Substitutions in a nanobody against a Deltaproteobacteria toxin

The target is a toxin from Deltaproteobacteria: MEFEWDSEKSRFNKIKHDVSFEEAIAVWENIHMEVRNLAHSEDTEKRSATMGWIGKKLYVVIWTKRKNKIRIISVRRAREREEAIFFKKVQE

The starting nanobody is: DVQLQASGGGSVQAGGSLRLSCVASQNVDSFGYMGWYRQVPGSQRERVALIFKKYADAAGSVEGRFTISRDNAKNSIYLQMNNLKPEDSAVYYCRAYLFRSYWGQGTQVTVSS

Structure prediction before any mutation:
């Protein structure tokens, strides 16, 4: 699995959310789920989300597929409601 | 550096109960999550229970028969296994995740019909 991202956006994400896009790769290396119902514009590139752990905390990674790579767009902490959904879904 | 010690396995007849224990070398809440897994020879490890913050539940595959719990004062998690079936026979492992996975040694559970 190969990843790419805008390095300046990754640095900004680290400042804003205390997580870089390089750190976000960890969500695919552990228990995770795909989130299919994220809002997206019909006029923009299809976006997907993956929820999983980075260290002690649960995060949501927004990404899009570019050829055979995952392009990371943003990363943030999962919200409490999202954590509850994640926990229920991964136990099914 | 993280160490996990699992215990409580044994032999029991179908319909019986067992309680597994896993003692960690640090507080349960210091991890991202902890869980119980089981493995039969020739298969991959299957998650049977997960604990994460206030969320603690067993996987749907065990049909509500297992309960995971914690005792932070003892740095421990437990797996209460009720109404055991022969298909629950496996080596059970505890797992803690914090940037990487740490595994305890397995404890054998054998359920005879």
């Amino acid at each position: 699995m190969e990843f790419e991202w805008d390095s300046e956006k990754s640095r900004f994400n680290k400042i804003k959310h205390d997580v870089s896009f390089e750190e976000a790769i960890a969500v695919w290396e552990n228990i995770h789920m795909e989130v299919r119902n994220l809002a997206h514009s019909e006029d923009t590139e299809k976006r997907s989300a993956t929820m999983g752990w980075i260290g002690k905390k649960l995060y949501v990674v927004i990404w899009t597929k570019r050829k055979n790579k995952i392009r990371i767009i943003s990363v943030r902490r999962a919200r409490e409601r999202e954590e509850a959904i994640f926990f229920k879904k991964v136990q099914e | 550096d993280v160490q996990l010690q699992a215990s409580g396995g044994g032999s029991v007849q179908a319909g019986g109960s067992l309680r597994l224990s896993c003692v960690a070398s640090q507080n349960v809440d210091s991890f991202g999550y902890m869980g119980w897994y089981r493995q039969v020879p020739g298969s991959q490890r299957e998650r049977v229970a997960l604990i994460f913050k206030k969320y603690a539940d067993a996987a749907g595959s065990v049909e509500g028969r297992f309960t995971i719990s914690r005792d932070n004062a003892k740095n421990s998690i437990y797996l209460q296994m009720n109404n055991l079936k022969p298909e629950d026979s496996a080596v059970y492992y505890c797992r803690a995740y914090l940037f990487r996975s740490y595994w305890g040694q397995g404890t054998q559970v054998t359920v005879s019909s």

All structures and substitution effects here are computational predictions, not measurements.

The starting nanobody serves as the template until a better mutant replaces it. The first mutant carries L98N and F99Y in CDR3, where Leu98 rests against target Gly55 and Lys56, and Phe99 against the same glycine. Predicted affinity falls sharply. No reliable bound structure emerges, so the cause is uncertain, but polar asparagine may be a poor substitute for leucine's nonpolar packing.

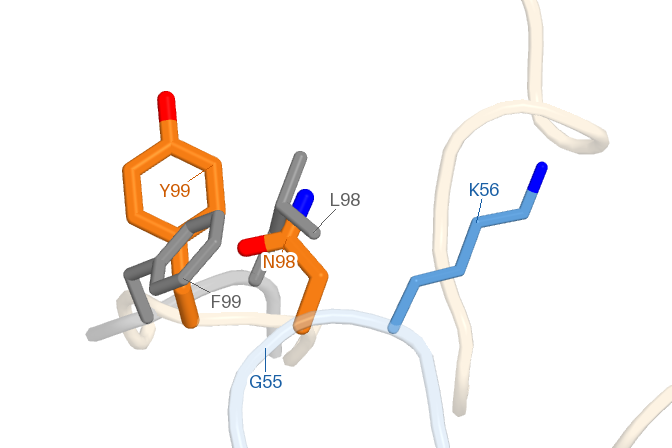
L98N and F99Y are overlaid on the template's pose, with old side chains gray, new ones orange, and target Gly55 and Lys56 blue. Only one of the repeated predictions is pictured each time, with dashes for its possible hydrogen bonds; the text goes by what most predictions agree on, which may be fewer bonds.

K54H and Y97F change CDR2 Lys54, which forms a salt bridge with target Glu80, and CDR3 Tyr97, which lies against target Asn30 and Trp53. The calculation strongly disfavors the pair and cannot place the nanobody with confidence. Histidine is mostly uncharged and phenylalanine lacks tyrosine's hydroxyl, but their effects cannot be separated here.

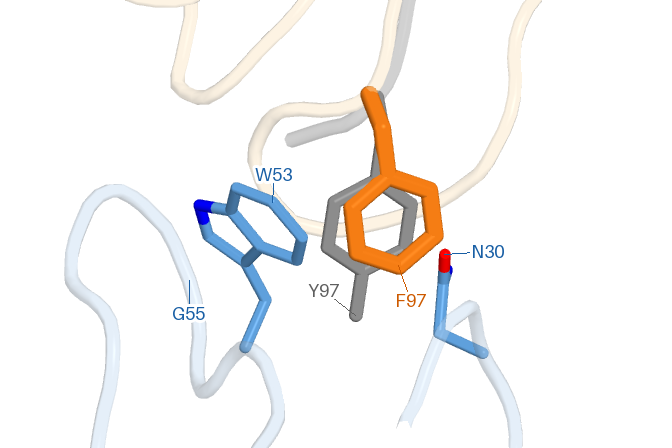
Y97F is overlaid on the template's pose beside target Asn30, Trp53 and Gly55.

Another mutant combines Y33W, K54R, R95L and Y97R. Besides revisiting those two positions, it changes CDR1 Tyr33, which hydrogen-bonds to target Asn30 and contacts Ile31 and Trp53, and CDR3 Arg95, which grazes target Asn30 and Ile31. It ranks far lower, with no dependable pose. A bulkier ring at 33 and a charge at 97 may both fit poorly around the target's tryptophan.

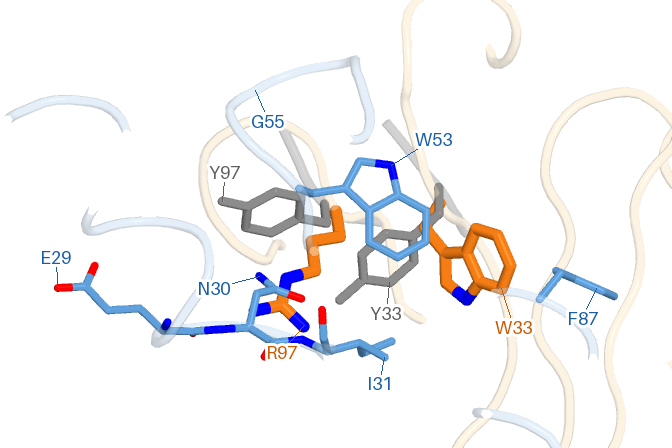
Y33W and Y97R are overlaid on the template's pose near target Asn30, Ile31 and Trp53.

F31L and S101L affect the edge of the interface, where binder Phe31 brushes target Lys56 and binder Ser101 brushes target Asn30. Together they are predicted to weaken binding greatly. The pose becomes uncertain, which such faint contacts do not explain.

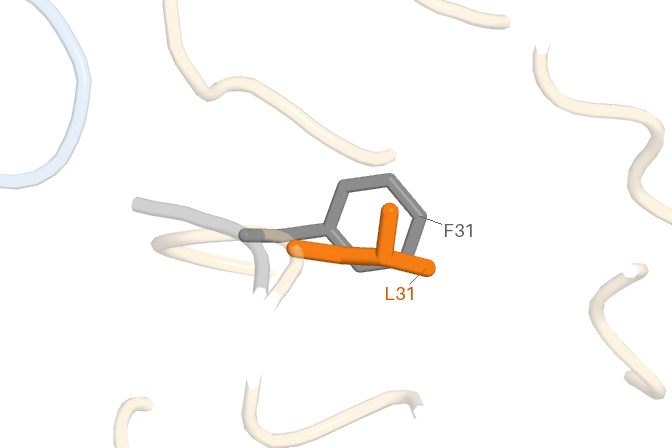
F31L is overlaid on the template's pose, with no target residue close enough to draw.

G32P and L50I replace CDR1 Gly32, just within reach of target Trp53, Gly55 and Lys56, and CDR2 Leu50, which leans on target Phe87 and Gln91. Predicted affinity drops steeply, and no convincing complex forms. Proline restricts the backbone and isoleucine branches closer to it than leucine does, so either could distort the binding surface.

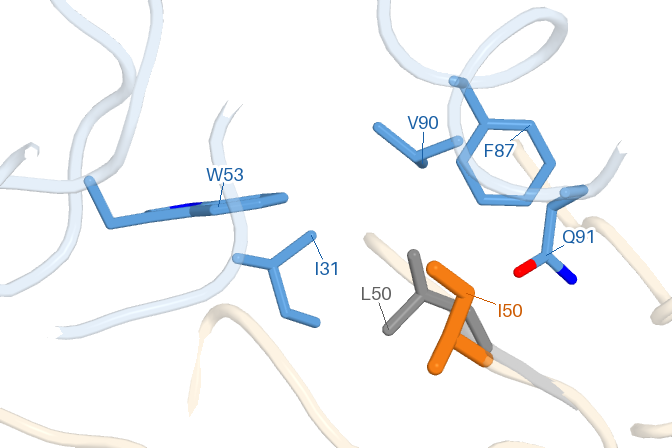
L50I is overlaid on the template's pose near target Ile31, Trp53, Phe87 and Gln91.

K54N and D57F both lie in CDR2. Lys54 pairs with target Glu80, while binder Asp57 contacts target Phe87 and hydrogen-bonds through its backbone to target Gln91. This mutant ranks lower. Its Asn54 finds no steady partner, and its Phe57 meets target Phe87, Val90 and Gln91. Meanwhile, binder Arg47 loses its hydrogen bonds to target Val90 and Gln91, and binder Leu50 loses target Phe87. The large ring may gain its contacts at its neighbors' expense.

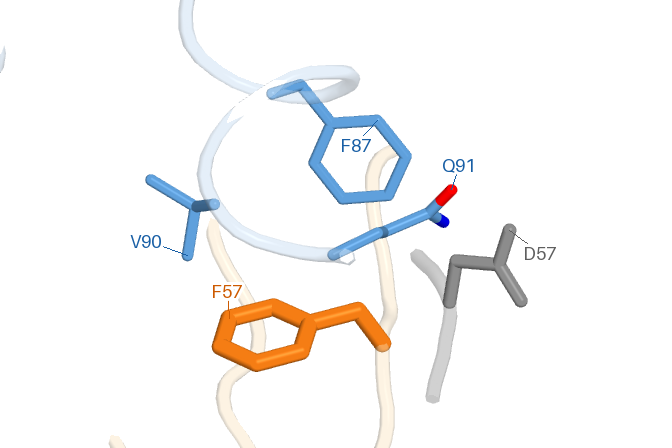
D57F is shown with target Phe87, Val90 and Gln91.

S30A, F31L, A56S and A58D all change marginal contacts: Ser30 and Phe31 with target Lys56, binder Ala56 with target Phe87, and binder Ala58 with target Gln91. The set is predicted to destabilize the complex severely. No trustworthy pose remains to show why, though these residues might help shape their loops.

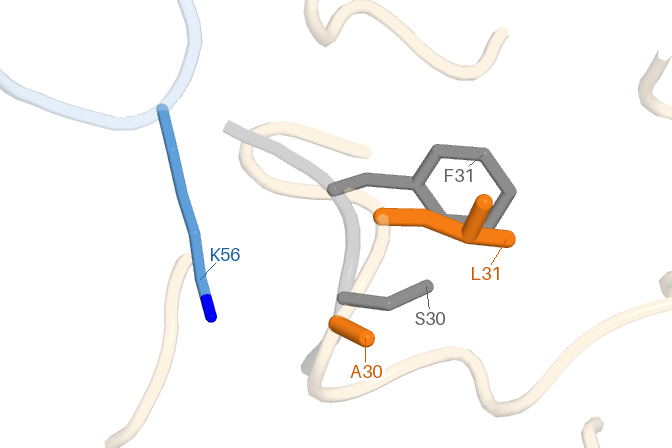
S30A and F31L are overlaid on the template's pose beside target Lys56.

Y33A and Y97F alter the two binder tyrosines that share target Asn30 and Trp53. The result ranks far below the template, and its placement is unreliable. Alanine removes both the ring and the hydrogen-bonding hydroxyl at 33, a plausible cost, although the hydroxyl lost at 97 may also matter.

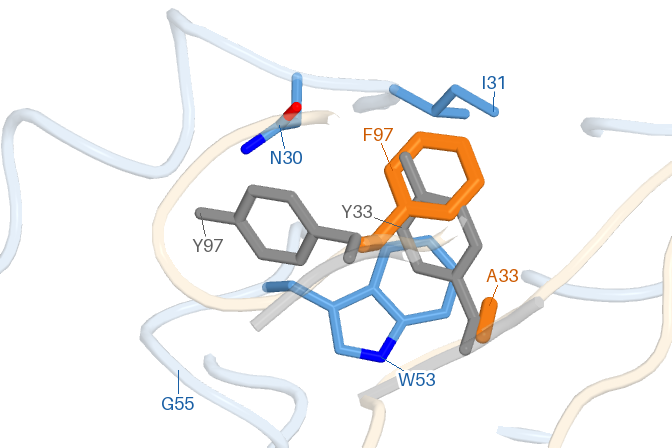
Y33A and Y97F are shown with target Asn30, Ile31, Trp53 and Gly55.

F52Y and K53Y change neighbors in CDR2. Phe52 sits among target Trp53, Leu58, Glu83 and Phe87, while binder Lys53 forms a salt bridge with target Glu83 but lies near the like charge of target Arg77. Predicted affinity rises, and this mutant becomes the template. Its Tyr52 keeps the ring contacts and adds hydrogen bonds to target Glu83 and the backbone of Leu58, while its Tyr53 only grazes that glutamate. Binder Leu50 gains target Ile31, and binder Asp57 loses target Phe87. The new hydrogen bonds probably help, though relief of charge repulsion could contribute.

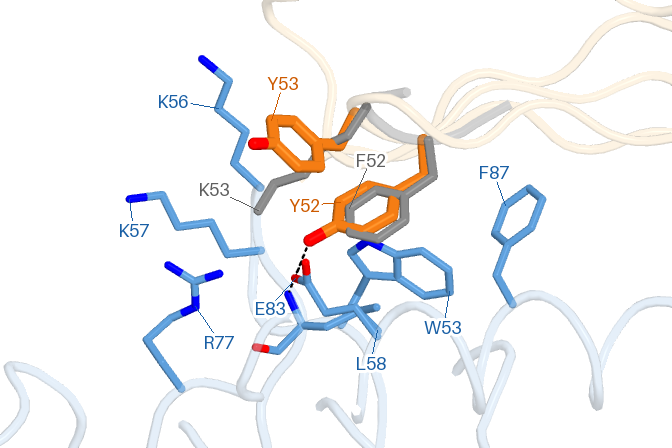
F52Y and K53Y are shown with target Trp53, Leu58, Arg77, Glu83 and Phe87.

G32W, L50I, Y52E and S101L come next. They alter the binder's newly hydrogen-bonded Tyr52, its lightly engaged Gly32 and Ser101, and its Leu50, now against target Ile31, Phe87 and Gln91. The combination is heavily disfavored by the calculation and yields no reliable pose. Glutamate at 52 may repel target Glu83, and tryptophan may not fit where glycine was.

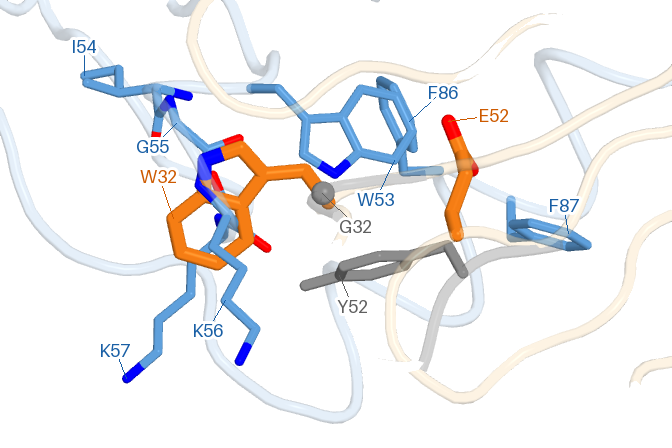
G32W and Y52E are overlaid on the template's pose near target Trp53, Gly55, Lys56 and Phe87.

Y55L, D57A, F99Y and S101I span two loops. In CDR2, Tyr55 covers target Glu83, Ala84 and Phe87, and the backbone of binder Asp57 bonds to target Gln91. In CDR3, Phe99 meets target Gly55, and binder Ser101 skims target Asn30. The set is predicted to strengthen binding, and all four substitutions enter the template. Binder Leu55, Tyr99 and Ile101 keep their predecessors' partners, Ala57 rests against target Gln91 without the hydrogen bond, and binder Tyr52 gains target Lys57. Binder Asp29, Leu50 and Lys54 lose their links to target Lys56, Gln91 and Glu80, respectively, so these appear dispensable. Compact nonpolar side chains may suit the target helix, but no single substitution can be credited.

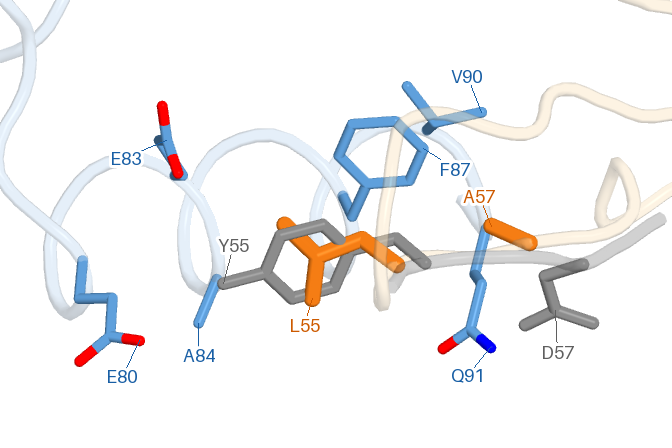
Y55L and D57A are shown with target Glu83, Ala84, Phe87, Val90 and Gln91.

Y53K and I101V replace binder Tyr53, now in faint contact with target Lys56 and Lys57, and binder Ile101, at the fringe of target Asn30. The mutant ranks higher and becomes the template. Its restored Lys53 again pairs with target Glu83 near Arg77, its Val101 stays peripheral, and its Ala57 gains target Phe87. The salt bridge may outweigh the repulsion, which would point to Tyr52 as the source of the earlier gain with K53Y, but I101V could also contribute.

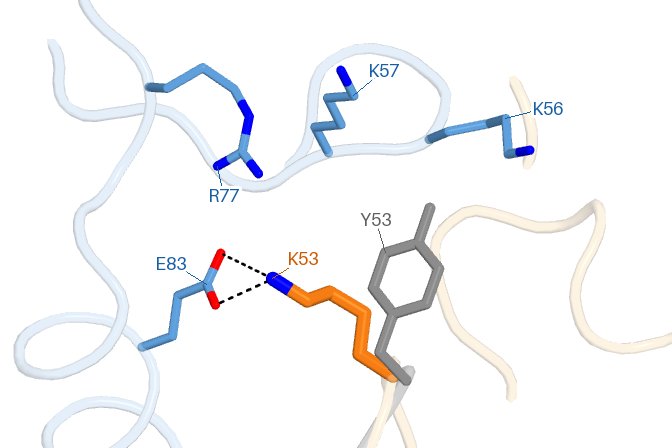
Y53K is shown with target Lys56, Lys57, Arg77 and Glu83.

F31E and A58L change binder Phe31, which scarcely reaches target Lys56, and binder Ala58, which brushes target Val90 and Gln91. A large fall in predicted affinity follows, with no credible pose. The contacts offer little explanation, but every mutant lacking Phe31 fares badly, suggesting that its ring may support CDR1.

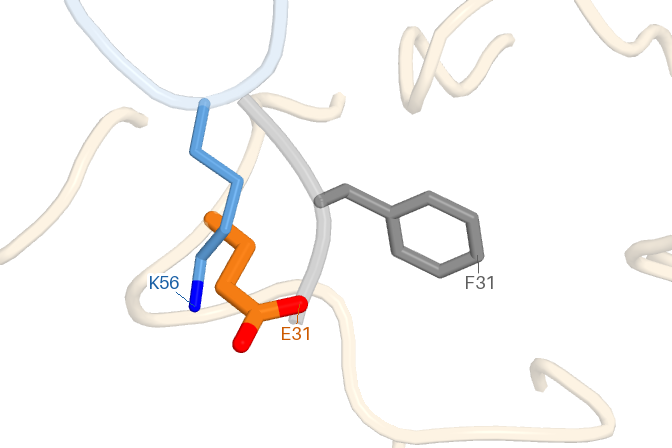
F31E is overlaid on the template's pose beside target Lys56.

Y52F, L55Y, A57T and L98V restore two original residues and introduce two branched ones. In the template, Tyr52 hydrogen-bonds to target Leu58 and Glu83, binder Leu55 and Ala57 flank target Phe87, and binder Leu98 meets target Gly55 and Lys56. The mutant is predicted to destabilize the complex greatly. Its Phe52 retains only target Trp53 and Phe87, and its Tyr55 keeps the helix contacts. Binder Thr57 loses target Val90, and binder Val98 loses target Lys56. In the framework, Arg47 gains a hydrogen bond to target Val90, but Gly60 loses its bond to target Gln91. The missing hydroxyl and thinner packing probably share the blame.

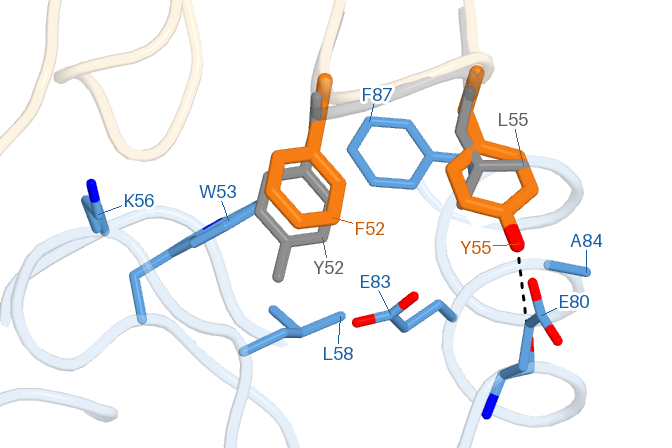
Y52F and L55Y are shown with target Trp53, Leu58, Glu83, Ala84 and Phe87.

Y52D and L55T replace two binder residues that both lie against target Glu83 and Phe87. The calculation strongly disfavors them and leaves the pose unresolved. Both new side chains offer less nonpolar surface, and aspartate probably brings a negative charge near the target's glutamate.

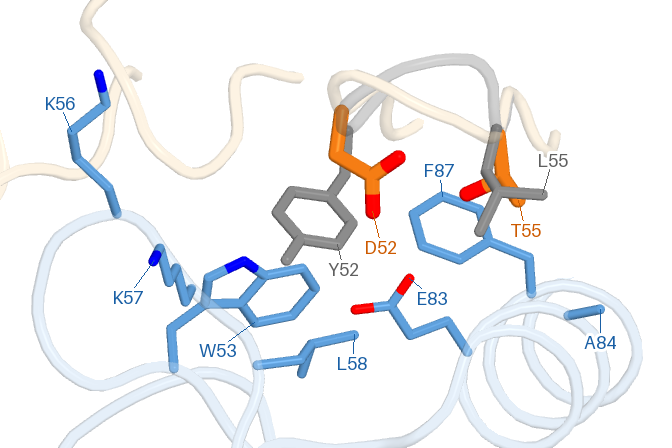
Y52D and L55T are overlaid on the template's pose near target Trp53, Leu58, Glu83 and Phe87.

S30G and Y52G remove the side chains of binder Ser30, on the margin of target Lys56, and binder Tyr52, nestled among target Trp53, Lys57, Leu58, Glu83 and Phe87. Predicted affinity plunges, and the nanobody has no well-defined placement. Glycine at 52 likely leaves a gap, and both glycines may loosen their loops.

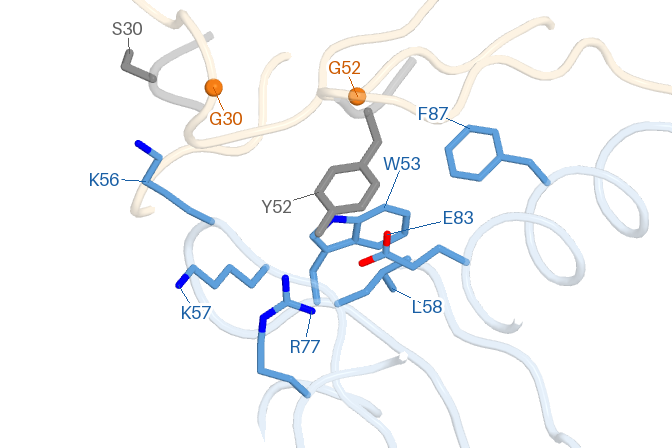
S30G and Y52G are overlaid on the template's pose near target Trp53, Lys56, Leu58 and Glu83.

S30Q, Y33F, Y97L and Y99D change the binder's peripheral Ser30 and three tyrosines that together cover target Asn30, Ile31, Trp53 and Gly55. This mutant ranks much lower, and its contacts cannot be read reliably. Possible costs include the hydrogen bond at 33, the ring at 97 and a new charge at 99.

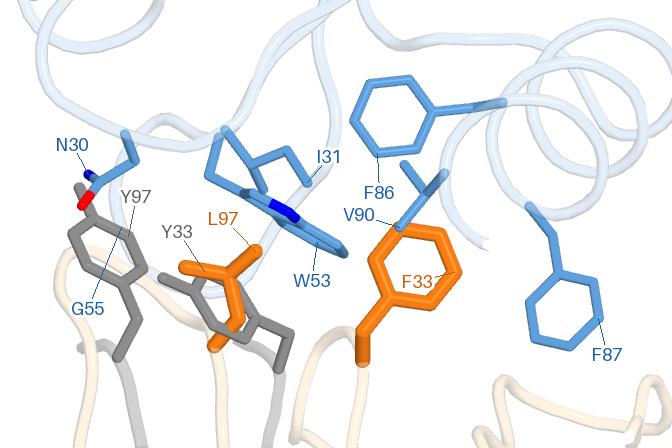
Y33F and Y97L are shown with target Asn30, Ile31, Trp53 and Gly55.

G32A, Y52M, L98V and Y99G alter the binder's central Tyr52, its Leu98 and Tyr99 against target Gly55, and its Gly32, which skims the same loop. They are predicted to weaken binding substantially. Binder Ala32 now contacts target Trp53 and Lys56, while binder Met52 reaches target Trp53, Leu58 and Phe87 without hydrogen bonds. In CDR3, Val98 only grazes target Lys56, and Gly99 has no lasting contact. Binder Arg47 and Leu50 gain contacts on the target helix as Leu55 and Ala57 lose some. The scattered gains apparently cannot replace the tyrosine's bonds and the CDR3 packing.

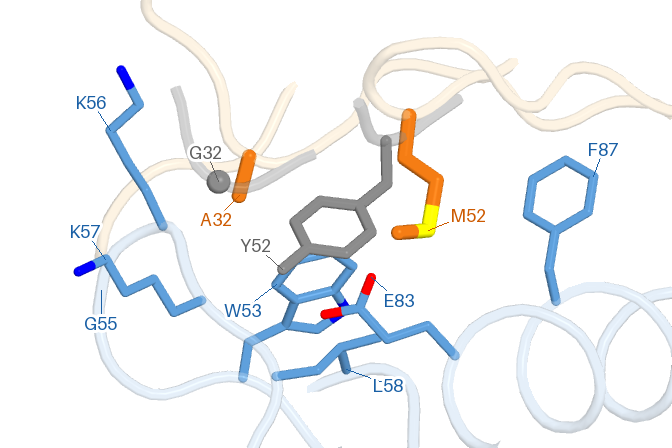
G32A and Y52M are shown with target Trp53, Lys56, Leu58, Glu83 and Phe87.

The best design carries F52Y, Y55L, D57A, F99Y and S101V, has a confidently predicted interface, and ranks far higher than the starting nanobody: DVQLQASGGGSVQAGGSLRLSCVASQNVDSFGYMGWYRQVPGSQRERVALIYKKLAAAAGSVEGRFTISRDNAKNSIYLQMNNLKPEDSAVYYCRAYLYRVYWGQGTQVTVSS

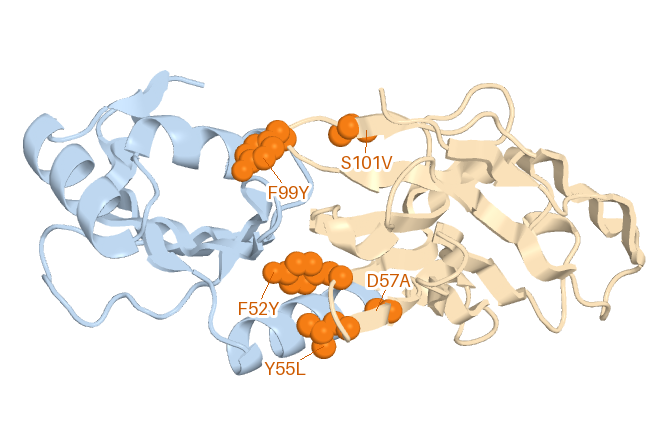
The final complex shows the target in pale blue and the nanobody in pale orange, with side chains that differ from the start as orange spheres.

Against this target, the predictions favor a binder that covers the toxin's Trp53 and Phe87 while hydrogen-bonding to polar groups beside them. Tyrosine at binder position 52 does both, reaching target Glu83 and the Leu58 backbone. Binder Tyr33 and Tyr97 extend the aromatic surface toward target Asn30, and binder Leu98 and an aromatic residue at 99 cover the target's Gly55 loop. Along the target helix, the favored binder combination is leucine at 50 and 55, a small alanine at 57, and lysine at 53 opposite target Glu83. Framework Arg47 and Gly60 add contacts with target Ile31 and Gln91, respectively.

The predictions disfavor mutants that put acidic or nonaromatic residues at binder position 52, replace Tyr33 or Tyr97, make 98 shorter or polar, or place a large ring at 57. They also favor keeping the binder's Ser30, Phe31, Gly32 and Ala58 despite their slight contacts. Because every mutant carries several substitutions, these preferences are inferences from combinations.